Workshop Notes: Changing a Nanobody Against Methylated-DNA--Protein-Cysteine Methyltransferase

The target is methylated-DNA--protein-cysteine methyltransferase, shown here as a sequence that may be one domain of it: MRTEYIDAVLRIAALIPSGRVLAYGDVAEMINNGGPRPIGSVMSHYGDQVPWWRVLRASGRPPEGHDERALAQYRLEQTPLRGKTSGEDSSWRVDIVQARWQPDEQSWLEIDRIADSLEPAVRVLSEPDDLMGS
The binder is a nanobody, and the first template is: QVQLVEYGGGSVQAGGYLRLSCVASGSLSSFNTMGWYRQAPGKERELVASIYRIVFASYADSVKGRFTISRDNAKNTVYLQMNSLKPEDTAVYYCAAISRINPTEIYWGQGTQVTVSS

This is the structural model for those sequences.
């Protein structure tokens, strides 16, 4: 996996404010490079360098294998949760509808800067063959 | 056993500044996450600022641009620099932390009073 891609994923994860989250697919859309699976791989191998609990599964569940560590972080940051966090039926998840980060204009400028730092080799616009081949 | 102690609280005029310190003692040598909370009379405790490791700080909207969280790993201390203080900032301020050693538990300080008079 390319160092630039790893760095971009970690830099986007690092922008997420306390109490907010993104799903793996949200990050993938922001960098416009691949799907959510490579994002999960980066977070699994390198995530400890950044506030890793703020990037999670689309279901609102934390990264696999880290439920209680993530719960402590969500409680400290007052991240919106859904379900029971204690007792016999502990079935909590992040309330992703409420918790999903909505970047402001300055944050979007930084996100775009990060995404643009990746190689744009696959971007194709207005090719003559495209106009003819349809 | 981790103990957190807050320092630097007090009374100040509106527009003034204060710097809070949270010093960790005991066996803990590092924290992954530190936070500052406040609780005004009759209100819920709210997160004011948090920092993960050294550089990943975040702030409540009500304090953005006025408050700065930072940490000094050599002194095992986290700071809250509070500038342009308003009467609305009057509260008991609490330090909280998640250690690298016991990352499923939140450790709390006892709090320090901040009073901002108009």
């Amino acid at each position: 996996m390319r160092t630039e891609y790893i760095d971009a994923v970690l830099r986007i994860a690092a922008l997420i404010p306390s109490g907010r989250v993104l799903a793996y697919g949200d990050v993938a859309e922001m960098i416009n490079n691949g799907g959510p699976r490579p994002i999960g791989s980066v977070m699994s191998h390198y995530g400890d360098q950044v506030p890793w609990w703020r990037v999670l599964r689309a279901s609102g569940r934390p990264p696999e294998g880290h439920d209680e560590r993530a719960l402590a972080q969500y409680r400290l940051e007052q991240t919106p949760l859904r379900g029971k966090t204690s007792g016999e039926d502990s079935s909590w998840r992040v309330d992703i509808v409420q918790a999903r980060w909505q970047p402001d204009e300055q944050s979007w400028l930084e996100i775009d800067r990060i995404a643009d730092s990746l190689e744009p080799a696959v971007r194709v616009l207005s090719e003559p063959d495209d106009l003819m081949g349809s | 056993q981790v103990q957190l102690v807050e320092y630097g609280g007090g009374s100040v005029q509106a527009g003034g500044y204060l710097r809070l310190s949270c010093v960790a003692s005991g066996s803990l040598s590092s924290f992954n996450t530190m936070g500052w909370y406040r609780q005004a009379p009759g209100k819920e405790r709210e997160l004011v600022a948090s920092i993960y490791r050294i550089v990943f700080a975040s702030y409540a909207d009500s304090v953005k641009g006025r408050f700065t969280i930072s940490r000094d790993n050599a002194k095992n201390t986290v700071y809250l620099q509070m500038n342009s203080l308003k009467p609305e900032d009057t509260a008991v301020y609490y330090c909280a932390a998640i250690s690298r050693i016991n990352p499923t538990e939140i450790y709390w300080g006892q709090g320090t009073q901040v009073t901002v008079s108009s």
Every structure and every binding outcome below is computed, not measured at the bench; residues are numbered sequentially along each chain as shown.

1. Is the effect of I98V, in CDR3 of the binder, on affinity positive, negative, or null?
Result: Negative, with a large predicted loss, so the template stays as it is. In the template, I98 lies against A72, Q73 and L76 of the target. With V98 the model no longer settles on a reliable placement, so there are no new contacts to read. Valine is the smaller side chain, and it may fill this mostly greasy spot less well.

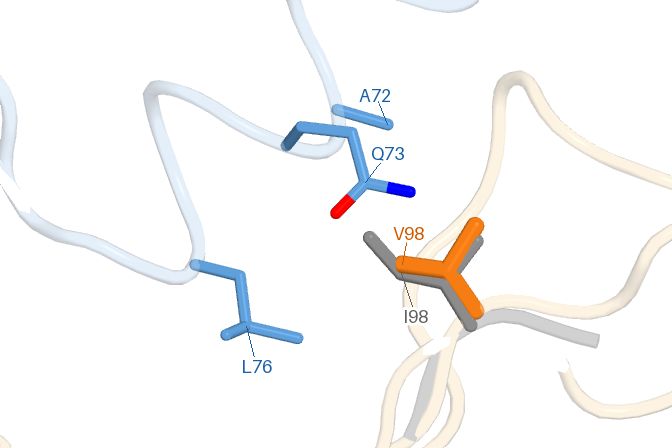
Close-up of I98V, with the old side chain in gray, the new one in orange, and the target's A72, Q73 and L76 in blue. These views use one predicted model apiece and draw its polar contacts as dashes; a bond that most other predictions lack is treated as absent in the text.

2. Suppose R53D, in CDR2, were present. Would this binder become a poorer binder of the target?
Result: No, a better one is predicted, and D53 joins the template. The contacts do not explain why. R53 forms a salt bridge with the target's D48, hydrogen-bonds to the backbone there and rests on Q49. D53 has no steady contact with the target at all, and nearby S58 loses its touch on P17. The gain comes despite these losses.

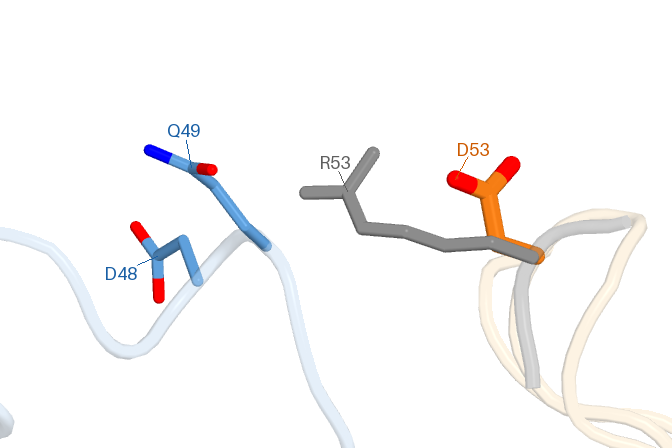
Close-up of R53D, with the target's D48 and Q49.

3. Evaluate S50N, in CDR2: better binder, worse binder, or equivalent?
Result: Worse binder, by prediction, and S50 stays in the template. Both side chains make the same listed contact, a hydrogen bond to S18 of the target. Asparagine is larger than serine and carries an amide in place of a hydroxyl, but nothing in the contacts shows how that costs affinity. The drop remains unexplained.

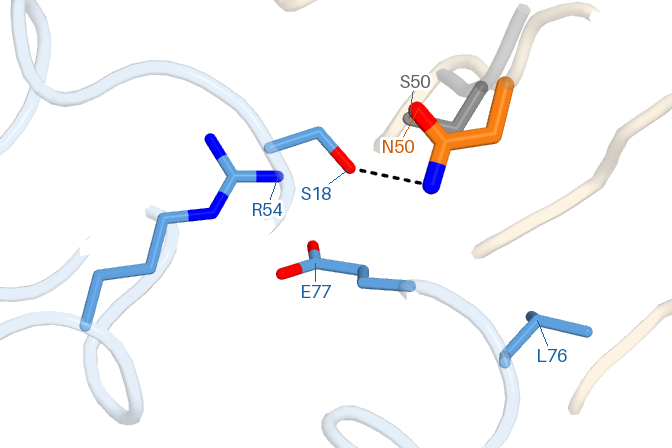
Close-up of S50N, with the target's S18, R54, L76 and E77.

4. Is the combined effect of M34V (CDR1), Y52F and F56Y (both CDR2) and P103D (CDR3) on affinity positive, negative, or null?
Result: Positive, as predicted, and all four changes enter the template. Position 34 hardly matters to the contacts: M34 has none that is steady, and V34 only grazes L76. F52 keeps its place against V50, P51 and W53 of the target but gives up the hydrogen bond Y52 makes to the backbone of D48. Y56 still covers A14, V50 and P51, and adds a hydrogen bond to the backbone of Q49. D103 stays against R69, as P103 does, and adds a salt bridge. That pairing of opposite charges may help, though the four changes cannot be separated.

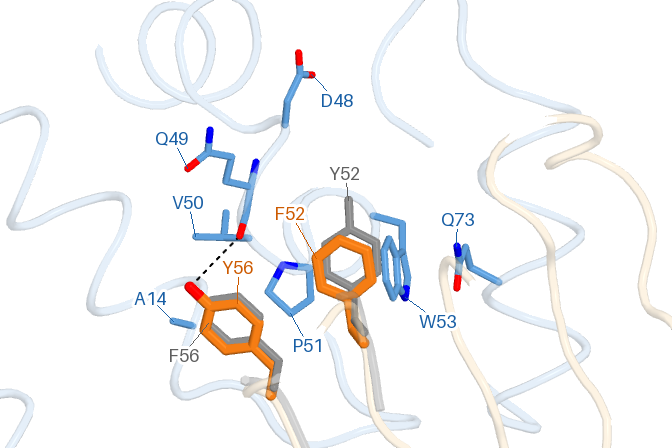
Close-up of Y52F and F56Y, with the target's A14, D48, Q49, V50, P51, W53 and Q73.

5. Suppose F52H and Y56F, both in CDR2, were present. Would this binder become a poorer binder of the target?
Result: No, it is predicted to be about as good as before, and the template is not changed. H52 keeps P51 and W53 of the target but loses V50. F56 keeps A14, V50 and P51 but drops the hydrogen bond to the backbone of Q49. Both positions remain aromatic and hold most of their packing, which may be why so little changes.

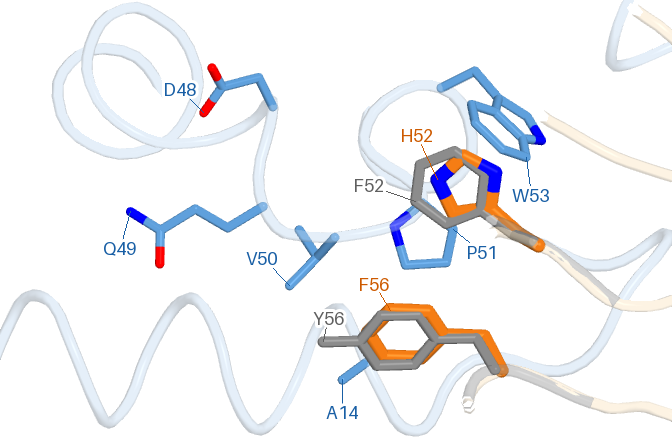
Close-up of Y56F and F52H, with the target's A14, D48, Q49, V50, P51 and W53.

6. Evaluate S50G, F52Y and S58T (all CDR2) with D103G (CDR3): better binder, worse binder, or equivalent?
Result: Worse binder, and by a large predicted margin; the template stands. G50 loses the hydrogen bond to the target's S18, and G103 loses the salt bridge to R69. T58 still touches S18, but without the hydrogen bond to its backbone or the contact with P17. Y52 gains hydrogen bonds to W52 and to the backbone of D48, yet the mutant still fails. Elsewhere, Y37 and L47 loosen their hold on E77 and Q78. Glycine has no side chain with which to replace the lost polar contacts, a likely part of the trouble.

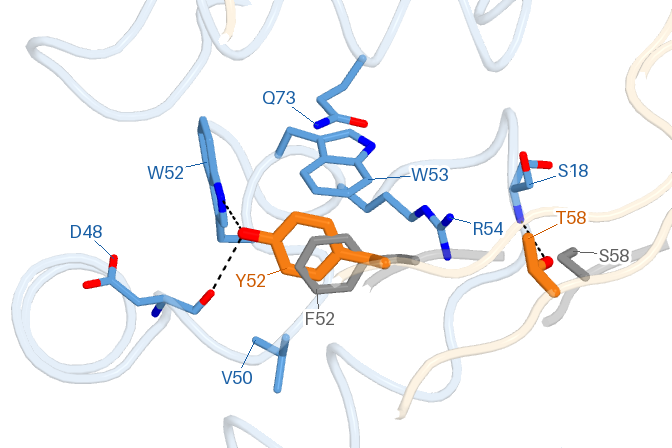
Close-up of F52Y and S58T, with the target's S18, D48, V50, W52, W53, R54 and Q73.

7. Is the combined effect of T33G and G35S (CDR1) with I98L and D103Q (CDR3) on affinity positive, negative, or null?
Result: Negative, with a large predicted loss, and none of the four is kept. In the template, T33 hydrogen-bonds to Q73 of the target and touches L76, I98 covers A72, Q73 and L76, and D103 pairs with R69; G35 only brushes L76. The mutant gives no dependable pose, so its own contacts are unknown. Glutamine is neutral and cannot keep the salt bridge, which may contribute.

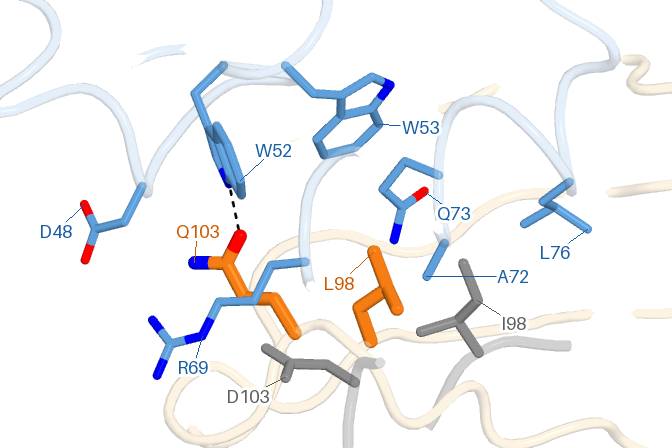
Close-up of D103Q and I98L, with the target's D48, W52, W53, R69, A72, Q73 and L76.

8. Suppose F52P (CDR2) and A97L (CDR3) were present. Would this binder become a poorer binder of the target?
Result: Yes, a much poorer one is predicted, and the template is unchanged. F52 sits against V50, P51 and W53 of the target, while A97 makes only a faint contact with L76. The model does not place the mutant reliably. Proline lacks the aromatic ring of phenylalanine, so this patch is probably less well covered, but A97L may share the blame.

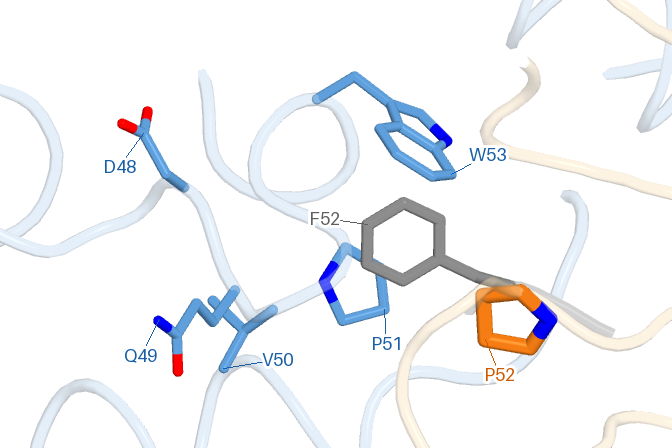
Close-up of F52P laid onto the earlier design's pose, with the target's D48, Q49, V50, P51 and W53.

9. Evaluate S58I (CDR2) and D103W (CDR3): better binder, worse binder, or equivalent?
Result: Worse binder, far worse by prediction, so S58 and D103 remain. S58 touches P17 and S18 of the target and hydrogen-bonds to the backbone of S18; D103 holds R69 by a salt bridge. No trustworthy pose emerges for the mutant. Isoleucine cannot make that hydrogen bond and tryptophan has no charge to offer R69, which may be why the pair fails.

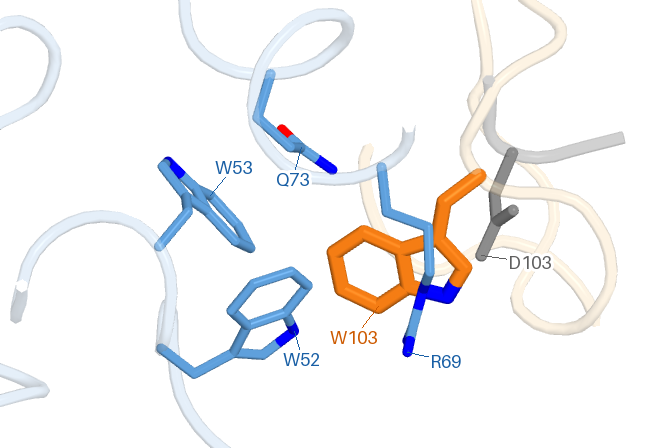
Close-up of D103W, with the target's W52, W53, R69 and Q73.

10. Is the combined effect of Y56R and S58D (CDR2) with I98L and I106L (CDR3) on affinity positive, negative, or null?
Result: Negative, and strongly so in the prediction; the template holds. R56 keeps only P51 of the target, losing A14, V50 and the hydrogen bond to the backbone of Q49. D58 gains a salt bridge with R54 but gives up P17 and the hydrogen bond to the backbone of S18. L98 makes the same contacts as I98, while L106 keeps L76 and loses R75. Arginine has no aromatic ring to cover the patch that Y56 fills, a plausible cause among several.

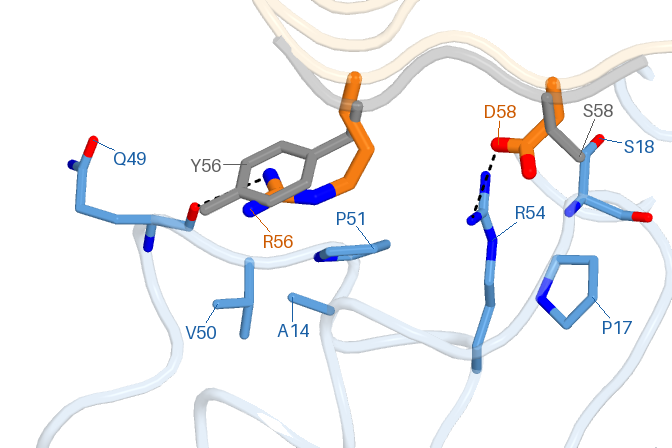
Close-up of Y56R and S58D, with the target's A14, P17, S18, Q49, V50, P51 and R54.

11. Suppose S50T and D53N, both in CDR2, were present. Would this binder become a poorer binder of the target?
Result: No, a better one is predicted, and both changes join the template. T50 keeps the hydrogen bond to S18 of the target and also packs against it. N53 makes a hydrogen bond to the backbone of Q49, where D53 has no steady contact. In exchange, R45 loses a backbone hydrogen bond to Q78, and Y56 loses its own to the backbone of Q49. Threonine keeps serine's hydroxyl and adds a methyl group, which may help, but the two changes are not tested apart.

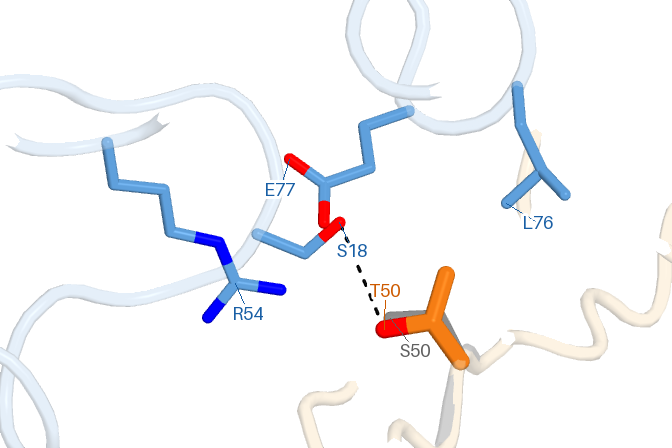
Close-up of S50T, with the target's S18, R54, L76 and E77.

12. Evaluate T50S, F52Y and Y56F (CDR2) with D103P (CDR3): better binder, worse binder, or equivalent?
Result: Worse binder, with a large predicted drop, and the template is kept. S50 retains the hydrogen bond to the target's S18 but not the packing. Y52 gains a hydrogen bond to the backbone of D48 and loses Q49; F56 keeps its neighbors and adds Q49. R45 even regains its bond to Q78. P103 still touches R69, but being uncharged it cannot form the salt bridge, perhaps the most telling loss here.

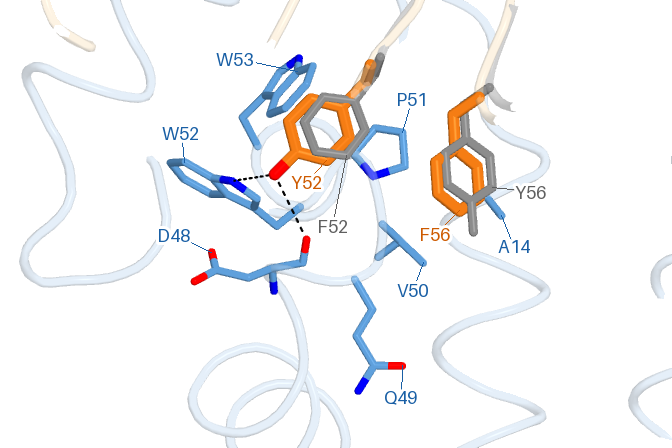
Close-up of F52Y and Y56F, with the target's A14, D48, Q49, V50, P51, W52 and W53.

13. Is the combined effect of T33A (CDR1), F52V and N53R (CDR2) and T104L (CDR3) on affinity positive, negative, or null?
Result: Negative, by a wide predicted margin; nothing is carried forward. A33 merely grazes Q73 and L76 of the target, and the hydrogen bond to Q73 is gone, as is the one from neighboring N32. V52 keeps P51 and W53 but loses Q49 and V50. R53 rests on Q49 without the hydrogen bond to its backbone. L104 still meets E68 and R69, and I106 slips off A72. Alanine lacks threonine's hydroxyl, which may account for part of the loss.

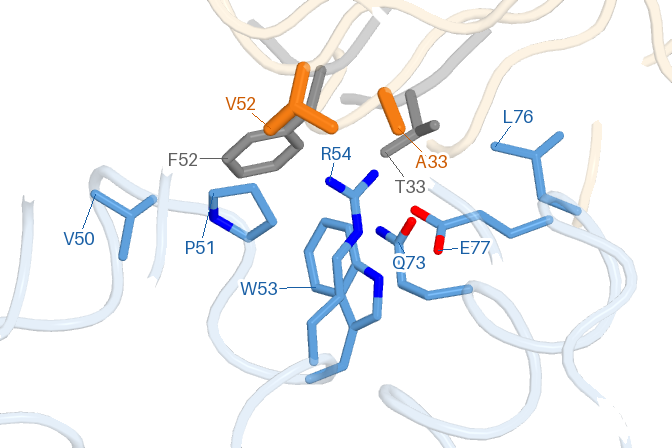
Close-up of F52V and T33A, with the target's V50, P51, W53, R54, Q73, L76 and E77.

14. Suppose T33S (CDR1), Y56L and S58Y (CDR2) and T104N (CDR3) were present. Would this binder become a poorer binder of the target?
Result: Yes, a far poorer one by prediction, and the template stays. These positions meet Q73 and L76 (T33), A14, V50 and P51 (Y56), S18 (S58), and E68 and R69 (T104) of the target. The mutant has no pose worth trusting, so the failure cannot be traced to one contact. Tyrosine is much bulkier than serine and may not fit at position 58.

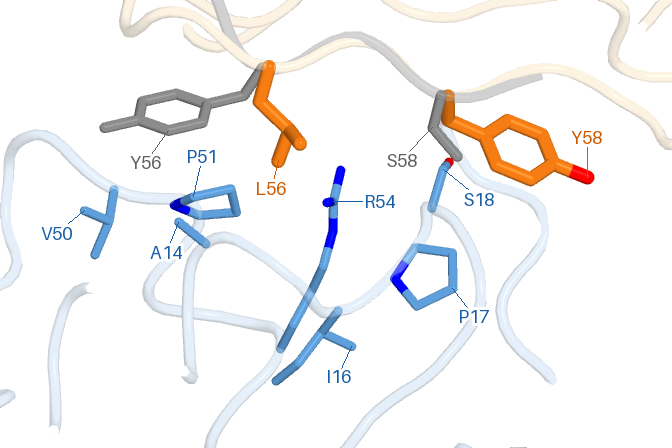
Close-up of Y56L and S58Y laid onto the earlier design's pose, with the target's A14, I16, P17, S18, V50, P51 and R54.

15. Evaluate N32H (CDR1), F52Y and Y56H (CDR2) and E105G (CDR3): better binder, worse binder, or equivalent?
Result: Worse binder, again far worse in the prediction, and the template does not change. H32 loses the hydrogen bond to Q73 of the target. Y52 gains hydrogen bonds to W52 and the backbone of D48 but loses Q49. H56 bonds to the backbone of Q49 and loses A14. Position 105 only skims A72 either way. The smaller ring of histidine may cover the patch around position 56 less fully, though N32H could matter as much.

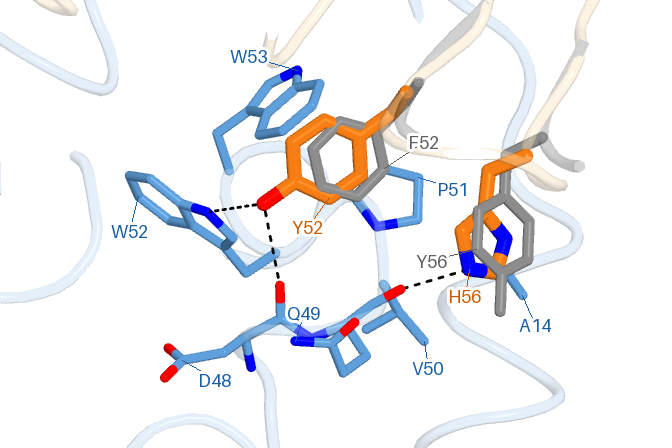
Close-up of F52Y and Y56H, with the target's A14, D48, Q49, V50, P51, W52 and W53.

The best design overall is the template from mutant 11, predicted to bind far better than the starting nanobody. It carries M34V, S50T, Y52F, R53N, F56Y and P103D: QVQLVEYGGGSVQAGGYLRLSCVASGSLSSFNTVGWYRQAPGKERELVATIFNIVYASYADSVKGRFTISRDNAKNTVYLQMNSLKPEDTAVYYCAAISRINDTEIYWGQGTQVTVSS

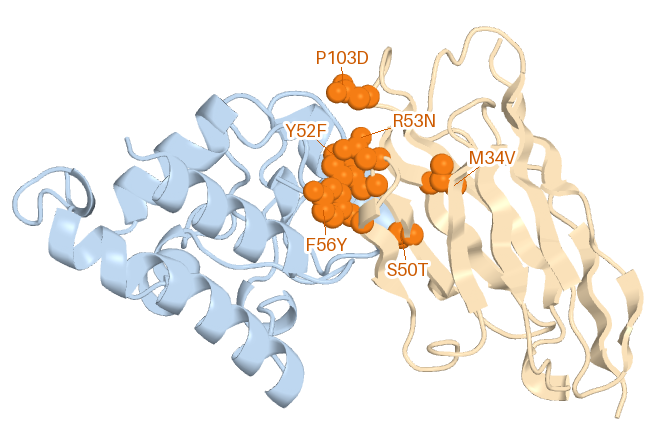
The whole final complex, with the target in pale blue, the binder in pale orange, and the side chains that differ from the start as orange spheres.

What this target wants from a binder

The predictions favor isoleucine at binder position 98, against A72, Q73 and L76 of the target. Valine alone is costly there, and leucine appears only in failing groups. Position 103, facing R69, favors an acid: aspartate arrives in a successful group, while proline, glycine, glutamine and tryptophan all replace it in failing ones.

Positions 52 and 56 favor aromatic rings over the patch formed by A14, V50, P51 and W53. Phenylalanine at 52 with tyrosine at 56 serves best, and histidine with phenylalanine does about as well. Proline or valine at 52, and arginine, leucine or histidine at 56, occur only in failing groups. Returning tyrosine to 52 also fails each time, despite its extra hydrogen bonds, but always in company.

Position 50 favors a small side chain with a hydroxyl to meet S18: threonine looks best, and asparagine alone is worse. Serine at 58 and threonine at 33 are best left alone, since every group that replaces them fails. At 53, avoid arginine: aspartate alone improves on it, and asparagine comes with a further gain.

Only I98V, R53D and S50N are tried singly, so the other lessons carry more doubt. R53D also warns against judging a change by its contacts alone, because it improves the prediction while losing them.